User: How does the starting design, a 63-residue minibinder, sit on this expansin-like EG45 domain-containing protein from Euthyneura?

Target: MFSILLDDTNVLASPPVPALAEQKCSVDSHGIRRYNGKPCASTTRYDDGHRGACGCGPANSDNPYTWNLADYVTAPNQKFFDDGGMNTWCGSNCGVCVKLTPTDQPNTHGYEVHFDLQNNKGQVSNGLGWDNPECTWERVACPSYLSSYYKQCECF

Starting binder: MRRRLRELFERNGLNPDDLEEEEDDGERIYRVEDPNGMVFYFTLDDDDDDDDDVELSSWFFVV

Structure prediction before any mutation:
Amino acid sequence: MFSILLDDTNVLASPPVPALAEQKCSVDSHGIRRYNGKPCASTTRYDDGHRGACGCGPANSDNPYTWNLADYVTAPNQKFFDDGGMNTWCGSNCGVCVKLTPTDQPNTHGYEVHFDLQNNKGQVSNGLGWDNPECTWERVACPSYLSSYYKQCECF
Amino acid sequence: MRRRLRELFERNGLNPDDLEEEEDDGERIYRVEDPNGMVFYFTLDDDDDDDDDVELSSWFFVV
Repeated sequence: MFSILLDDTNVLASPPVPALAEQKCSVDSHGIRRYNGKPCASTTRYDDGHRGACGCGPANSDNPYTWNLADYVTAPNQKFFDDGGMNTWCGSNCGVCVKLTPTDQPNTHGYEVHFDLQNNKGQVSNGLGWDNPECTWERVACPSYLSSYYKQCECF
Repeated sequence: MRRRLRELFERNGLNPDDLEEEEDDGERIYRVEDPNGMVFYFTLDDDDDDDDDVELSSWFFVV
């Protein structure tokens, strides 16, 4: 059954029921947005030709491998990259996968985790249709199609 | 297929007949390739009852 999610009060004198389909993330008492106790993430997009800090590109090159430009890859913030540690190269989460699920909201504030999403070929903005959304996230086993990439990176 | 999925397919030139369903580590994964060779892997939120507003999830590889 088709349902219309209306969030514009100047259009409707609507009941509060549509607000039950609102954002998943809620601000906790410390100002951090969370879902099921876990911090939510903000996202942005990047499109430069530089390889990331996991070494997925030829050494001393600004050119990452072609799949690093065109596939679904991310450069997370330091807190996620090294589990809060200080390594700026080969962080402990190099080579892991995260499943991102956008909420209905754009980024705002209160995020401890951030994922910068590769968009050199428009795969996020045009492909997925995402515009820097707030996301919930889950660390997951990488889908098996990624196994061919593992040998091409210095950090894993 | 829901309206948001249909719009995603049309925007990217995806053919719904090429949609494949896979299972990876107990999770159902959907796969489709666009004309330029880009492969979409995603899951659907089964708890979403809105016909036209199915939310997509996507995997991202930390690099």

Expert: The structures and binding outcomes here are all computed, and none is measured. The binder's last strand and tail, S58 to V63, form backbone hydrogen bonds with target Y72 and T74 on one side and G95, V96, V98 and L100 on the other. Binder F60 lies among hydrophobic target residues including L100, L117 and W130, while F61 meets target W67, Y150 and F156. Further out, the binder's helix touches target N126 to L128, and its E27 forms a salt bridge with target K99.

User: Does M38I/V62H/V63L weaken the interaction?

Expert: Yes, it is predicted to weaken it. Binder M38 touched target Q123, V62 rested against target P76 and V96, and V63 against C56, W67 and V73. Larger residues may crowd the tail, but the variant has no reliable pose to show that. The starting design remains the parent.

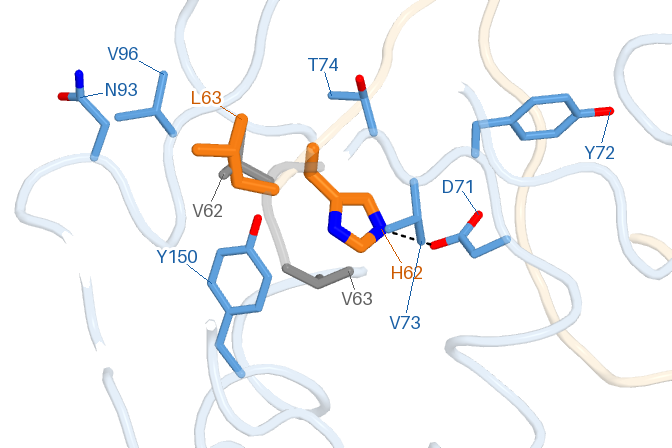
V62H/V63L near target T74, N93 and V96, with old side chains gray, new ones orange and target residues blue. Dashes in these pictures mark polar contacts in a single prediction; a bond that most other predictions lack is treated as absent in the text.

User: Is binding enhanced by D52G/F60H?

Expert: No, predicted binding is diminished, and the pose is again uncertain. Binder D52 had no lasting contact, whereas F60 was surrounded by target Y72, V73, L100, W130 and their neighbors. A polar histidine in that hydrophobic pocket is the likelier cause, though it isn't tested alone.

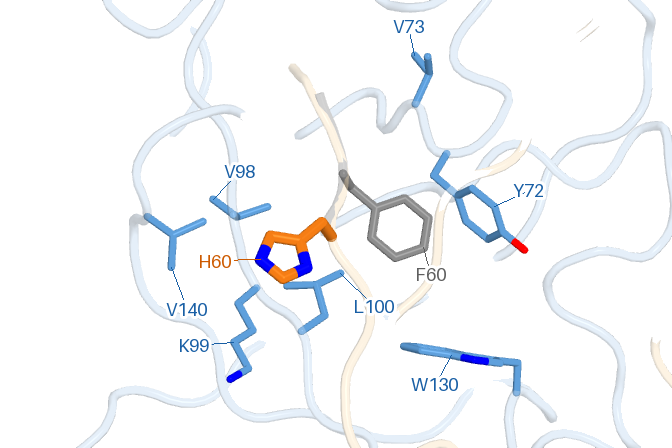
F60H with target Y72, V73, L100 and W130.

User: Is D52K/F61W an upgrade over the parent?

Expert: No, it's a sideways move in the predictions, so the parent stays. Binder K52 makes no lasting contact either. W61 reaches target Y149 and C153 and adds a hydrogen bond to the G95 backbone, but leaves V73 and C142. The pocket seems to accept a bigger ring without rewarding it.

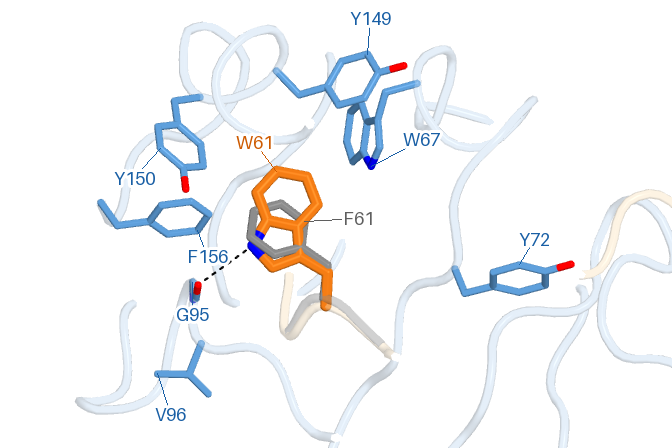
F61W among target W67, G95, Y149 and Y150.

User: Does N12D/E27L/D49S show enhanced affinity?

Expert: No, computed affinity is comparable, and the edits aren't kept. Binder D12 retains the hydrogen bond to the target G127 backbone and adds one to S125. L27 gives up the salt bridge to target K99, and position 49 stays free. These changes may offset each other, or each may matter little.

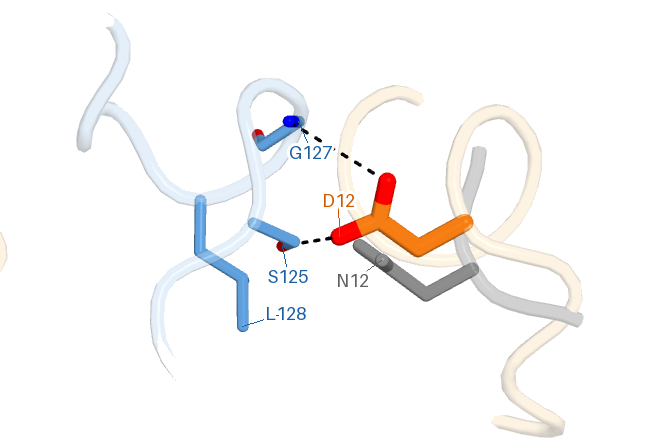
N12D near target S125 and G127, with the old binder laid onto the new pose.

User: Does S58F/F61L/V63N weaken the interaction?

Expert: No, the predicted interaction tightens greatly, and this becomes the parent. Binder S58 touched target L128 and W130; F58 sets an aromatic ring against Y72 and W130, plausibly covering more hydrophobic surface. L61 touches less than phenylalanine did but keeps target G95, C97, Y150 and F156. N63 adds a backbone hydrogen bond to target A53. The credit can't be divided among them.

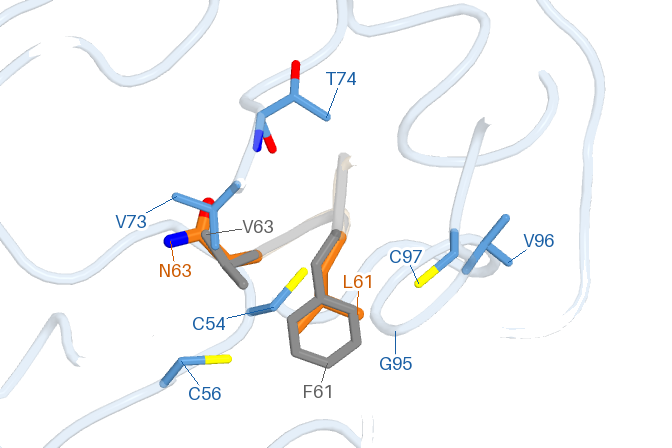
F61L/V63N with target C54, C56, T74 and C97.

User: Is binding enhanced by E27A/F40M/E55L?

Expert: No, modelled binding is essentially unaltered, so the parent stands. Binder A27 loses the salt bridge to target K99, but binder D45 forms one instead, perhaps compensating. M40 stays hydrophobic, keeping target L128 and trading Q123 for Y72. L55 touches target T101 just as glutamate did.

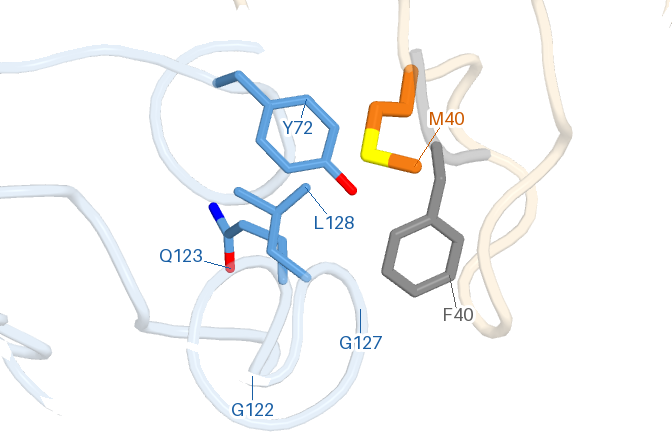
F40M beside target Y72, Q123 and L128.

User: Is L8E/M38F/Y41E an upgrade?

Expert: No, it's a large predicted downgrade. Binder E8 loses leucine's contact with target L128, and nearby N12 lets go of G127. E41 still touches target Y145 but loses Y72, including a backbone hydrogen bond. F38 meets target A70 instead of K121. Putting charges against nonpolar surfaces is a plausible cause.

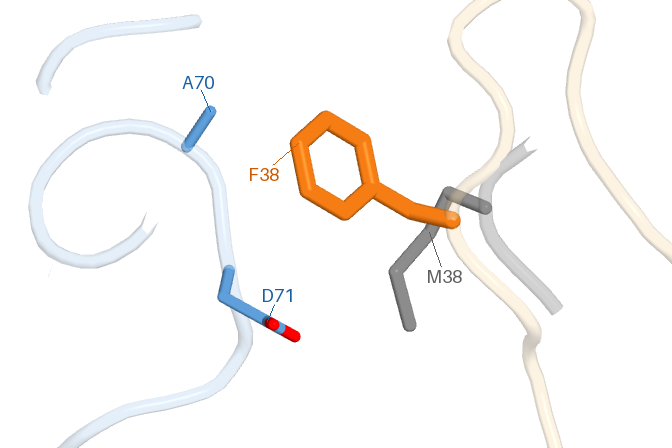
M38F near target A70 and D71, with the old binder laid onto the new pose.

User: Does M38A/L56T show enhanced affinity?

Expert: No, predicted affinity is diminished. Binder M38 reached target K121, while the short A38 only grazes A70 to Y72 and Q123. Loop position 56 brushes target L100 to P102 with either residue. That points tentatively to the loss of methionine's reach.

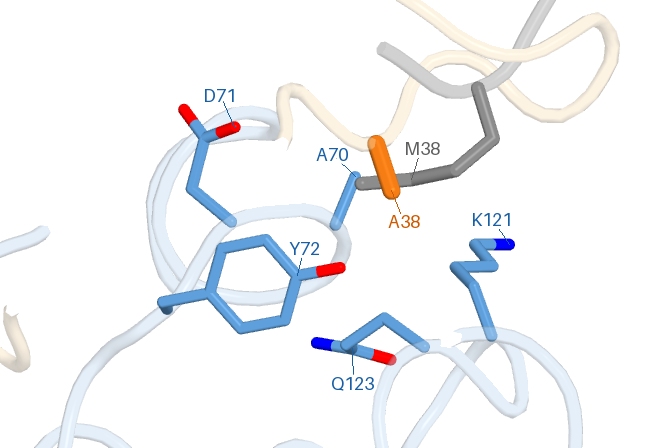
M38A with target A70, Y72, K121 and Q123.

User: Does Y41I/W59Y weaken the interaction?

Expert: No, it tightens markedly in the prediction, giving a new parent. Binder I41 keeps tyrosine's contacts with target Y72 and Y145. Y59 keeps target K99 and P143 and picks up V140. The smaller side chains may fit better, but such similar contacts hardly explain so large a gain.

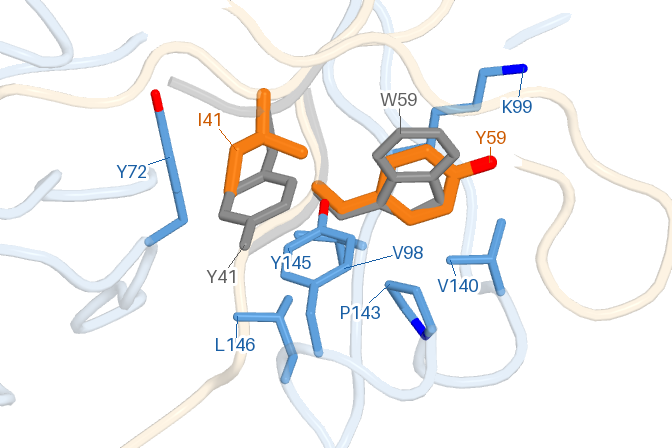
Y41I/W59Y with target Y72, K99, V140, P143 and Y145.

User: Is binding enhanced by D24F/F58I/Y59D?

Expert: No, computed binding is greatly diminished. Binder D59 gains a salt bridge to target K99 but abandons V140 and P143. F24 spreads over target A141 to S144, losing the hydrogen bonds to S144. I58 still touches target L128 and adds Y72 and W130. The new charge pair may be a poor exchange for tyrosine's ring, though the other edits could contribute.

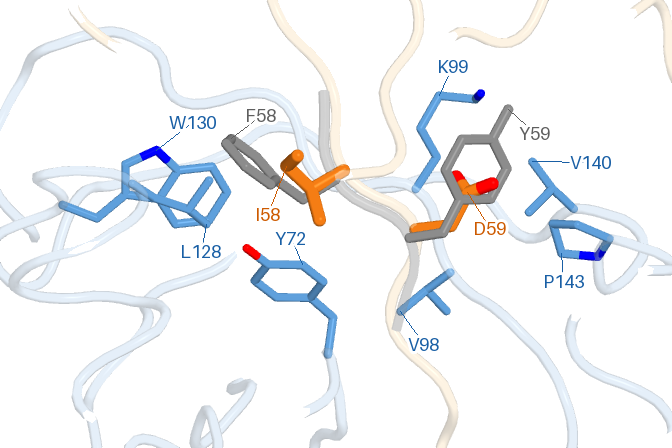
F58I/Y59D with target K99, L128, W130, V140 and P143.

User: Is N12Y/S57H an upgrade?

Expert: No, it's predicted to be a steep downgrade. Binder N12 only skimmed target N126 in this parent, and Y12 now leans on L128. H57 keeps serine's contact with target K99 and its hydrogen bond to T101. Both residues are bulkier, but the contacts don't account for the drop.

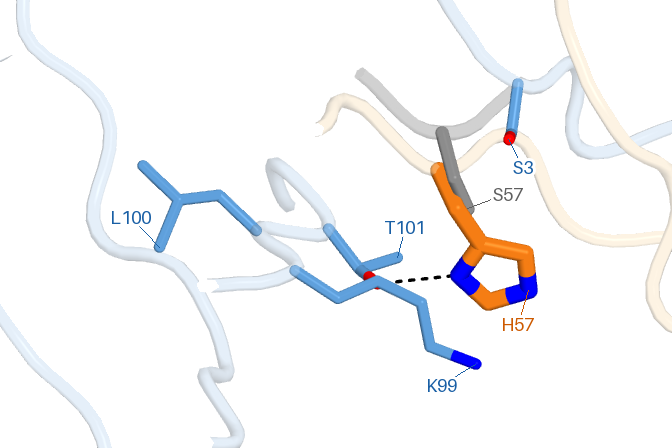
S57H beside target K99, L100 and T101.

User: Does N12H/R31I/F40H show enhanced affinity?

Expert: No, modelled affinity is much diminished. Binder H12 hydrogen-bonds to the target G127 backbone, and I31 touches target Y145 as arginine did. H40 leaves target G127 for a hydrogen bond with Y72. Since methionine was tolerated at 40, added polarity there is one possible cause.

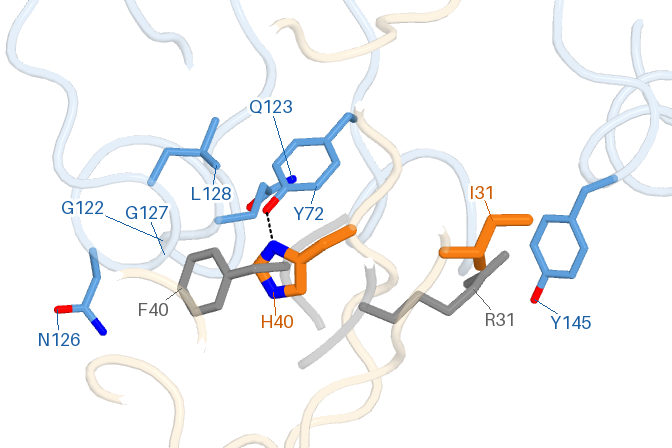
R31I/F40H with target Y72, G127 and Y145.

User: Does D24N/D47F/D49Y weaken the interaction?

Expert: Yes, the predicted interaction weakens. Binder N24 keeps the hydrogen bonds to target S144, with less side-chain packing there. Loop residues F47 and Y49 find no stable partner, where D49 had grazed target K24. The contacts explain little, though exposed aromatics have nothing to offer the interface.

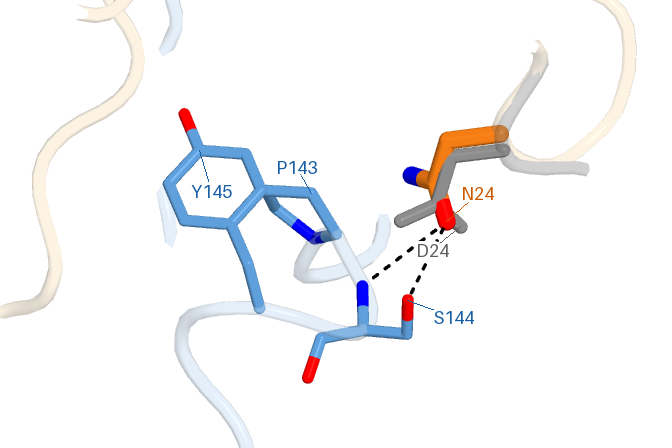
D24N beside target P143, S144 and Y145.

User: Is binding enhanced by R11Y/I29P?

Expert: No, predicted binding falls sharply. Binder R11 lay against target N126, and Y11 meets P18 instead. P29 still touches target Y145, but it sits in a strand, where proline removes a backbone hydrogen-bond donor and may distort the binder's sheet.

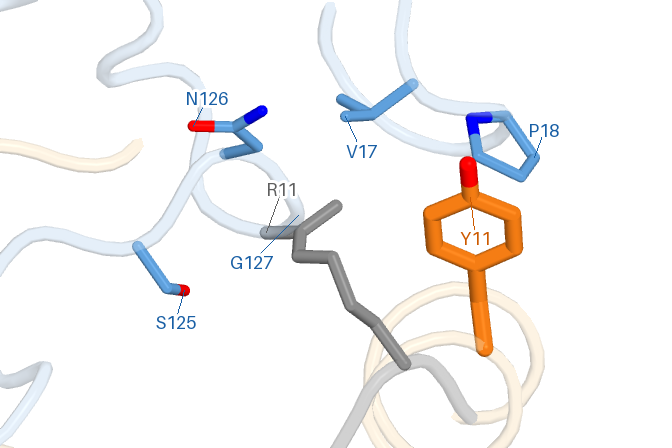
R11Y with target P18, N126 and G127.

User: Is D24I/R31I/E55P an upgrade?

Expert: Yes, it's a predicted upgrade and becomes the parent. Binder I24 keeps a hydrophobic contact with target P143, while binder E22 takes over hydrogen bonding to the S144 backbone. I31 no longer reaches target Y145, and P55 keeps target T101 and may stiffen its loop. R31I also appeared in a losing round, so none of the three earns credit alone.

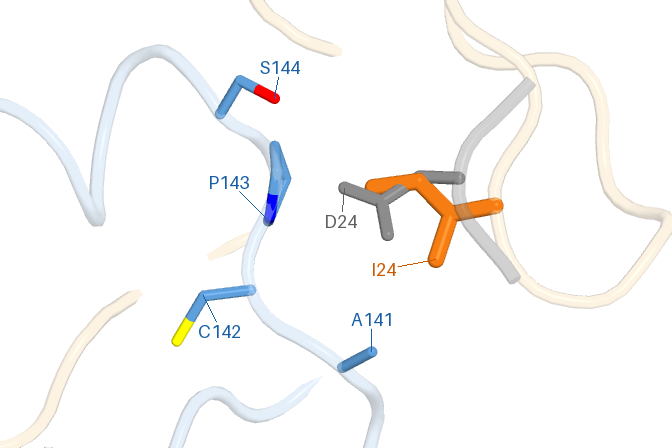
D24I near target P143 and S144, with the old binder laid onto the new pose.

User: Does L8I/I24F/I41L show enhanced affinity?

Expert: No, computed affinity is diminished. Binder I8 meets target L128 more fully than leucine did. F24 extends beyond target P143 to A141 and C142, but binder E22 loses its hydrogen bonds to S144. L41 keeps target P143 and L146 while losing Y145. Shape appears to matter here, since all three edits stay hydrophobic.

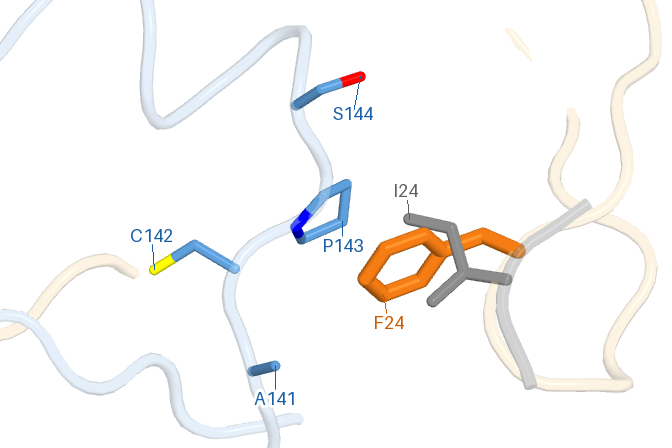
I24F along target A141 to S144.

User: Does F58L/V62N weaken the interaction?

Expert: Yes, it is predicted to weaken it greatly. Binder L58 keeps the contacts with target L128 and W130, though with a smaller side chain. N62 keeps valine's backbone pairing and its contact with target P76, trades C94 for F80, and hydrogen-bonds to the N93 backbone. Binder R4 also loses its salt bridge to target D104. Lost aromatic surface or a partly buried amide could be responsible.

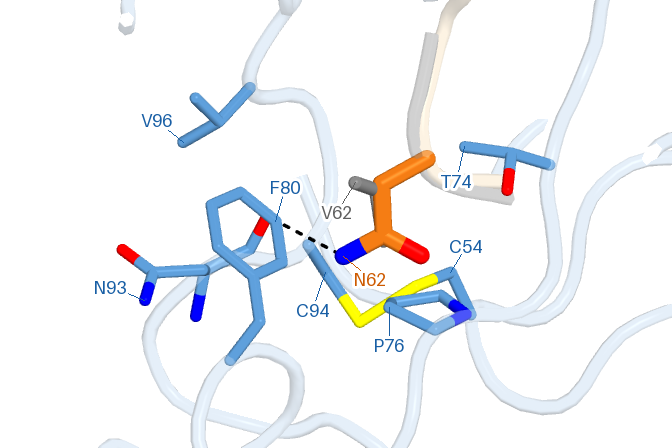
V62N among target P76, F80, N93 and C94.

User: Which design is best overall?

Expert: The one carrying S58F/F61L/V63N, Y41I/W59Y and D24I/R31I/E55P. It is predicted to bind far better than the start, with a confidently modelled interface.

Final binder: MRRRLRELFERNGLNPDDLEEEEIDGERIYIVEDPNGMVFIFTLDDDDDDDDDVPLSFYFLVN

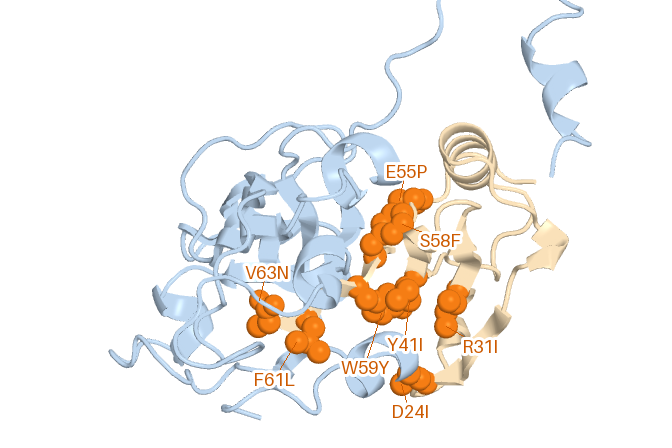
The final complex, with the target pale blue, the binder pale orange and side chains that differ from the start as orange spheres.

User: What does this target want from a binder?

Expert: The predictions favor a strand and tail at binder positions 58 to 63 that pair with the target's backbone on both sides and present mostly hydrophobic side chains. They favor phenylalanine at 58 against target L128 and W130, tyrosine at 59 across K99, V140 and P143, and phenylalanine at 60 in the pocket around L100 and L117. Leucine suffices at 61 near target Y150 and F156, followed by valine at 62 beside P76 and asparagine at 63 beside C56.

Around that core, they favor a small serine at binder 57 bonding to target T101, a long methionine at 38, a hydrophobic residue at 40, and isoleucines at 24 and 41 near target P143, with binder E22 free to reach S144.

The things to avoid are less certain, because every edit came with others: polar or charged replacements at binder 8, 40, 41, 59, 60 and 62, bulky rings at 12, 24 and 57, and proline at strand position 29. A new hydrogen bond or salt bridge repeatedly fails to improve predicted binding when it comes at the expense of a hydrophobic side chain.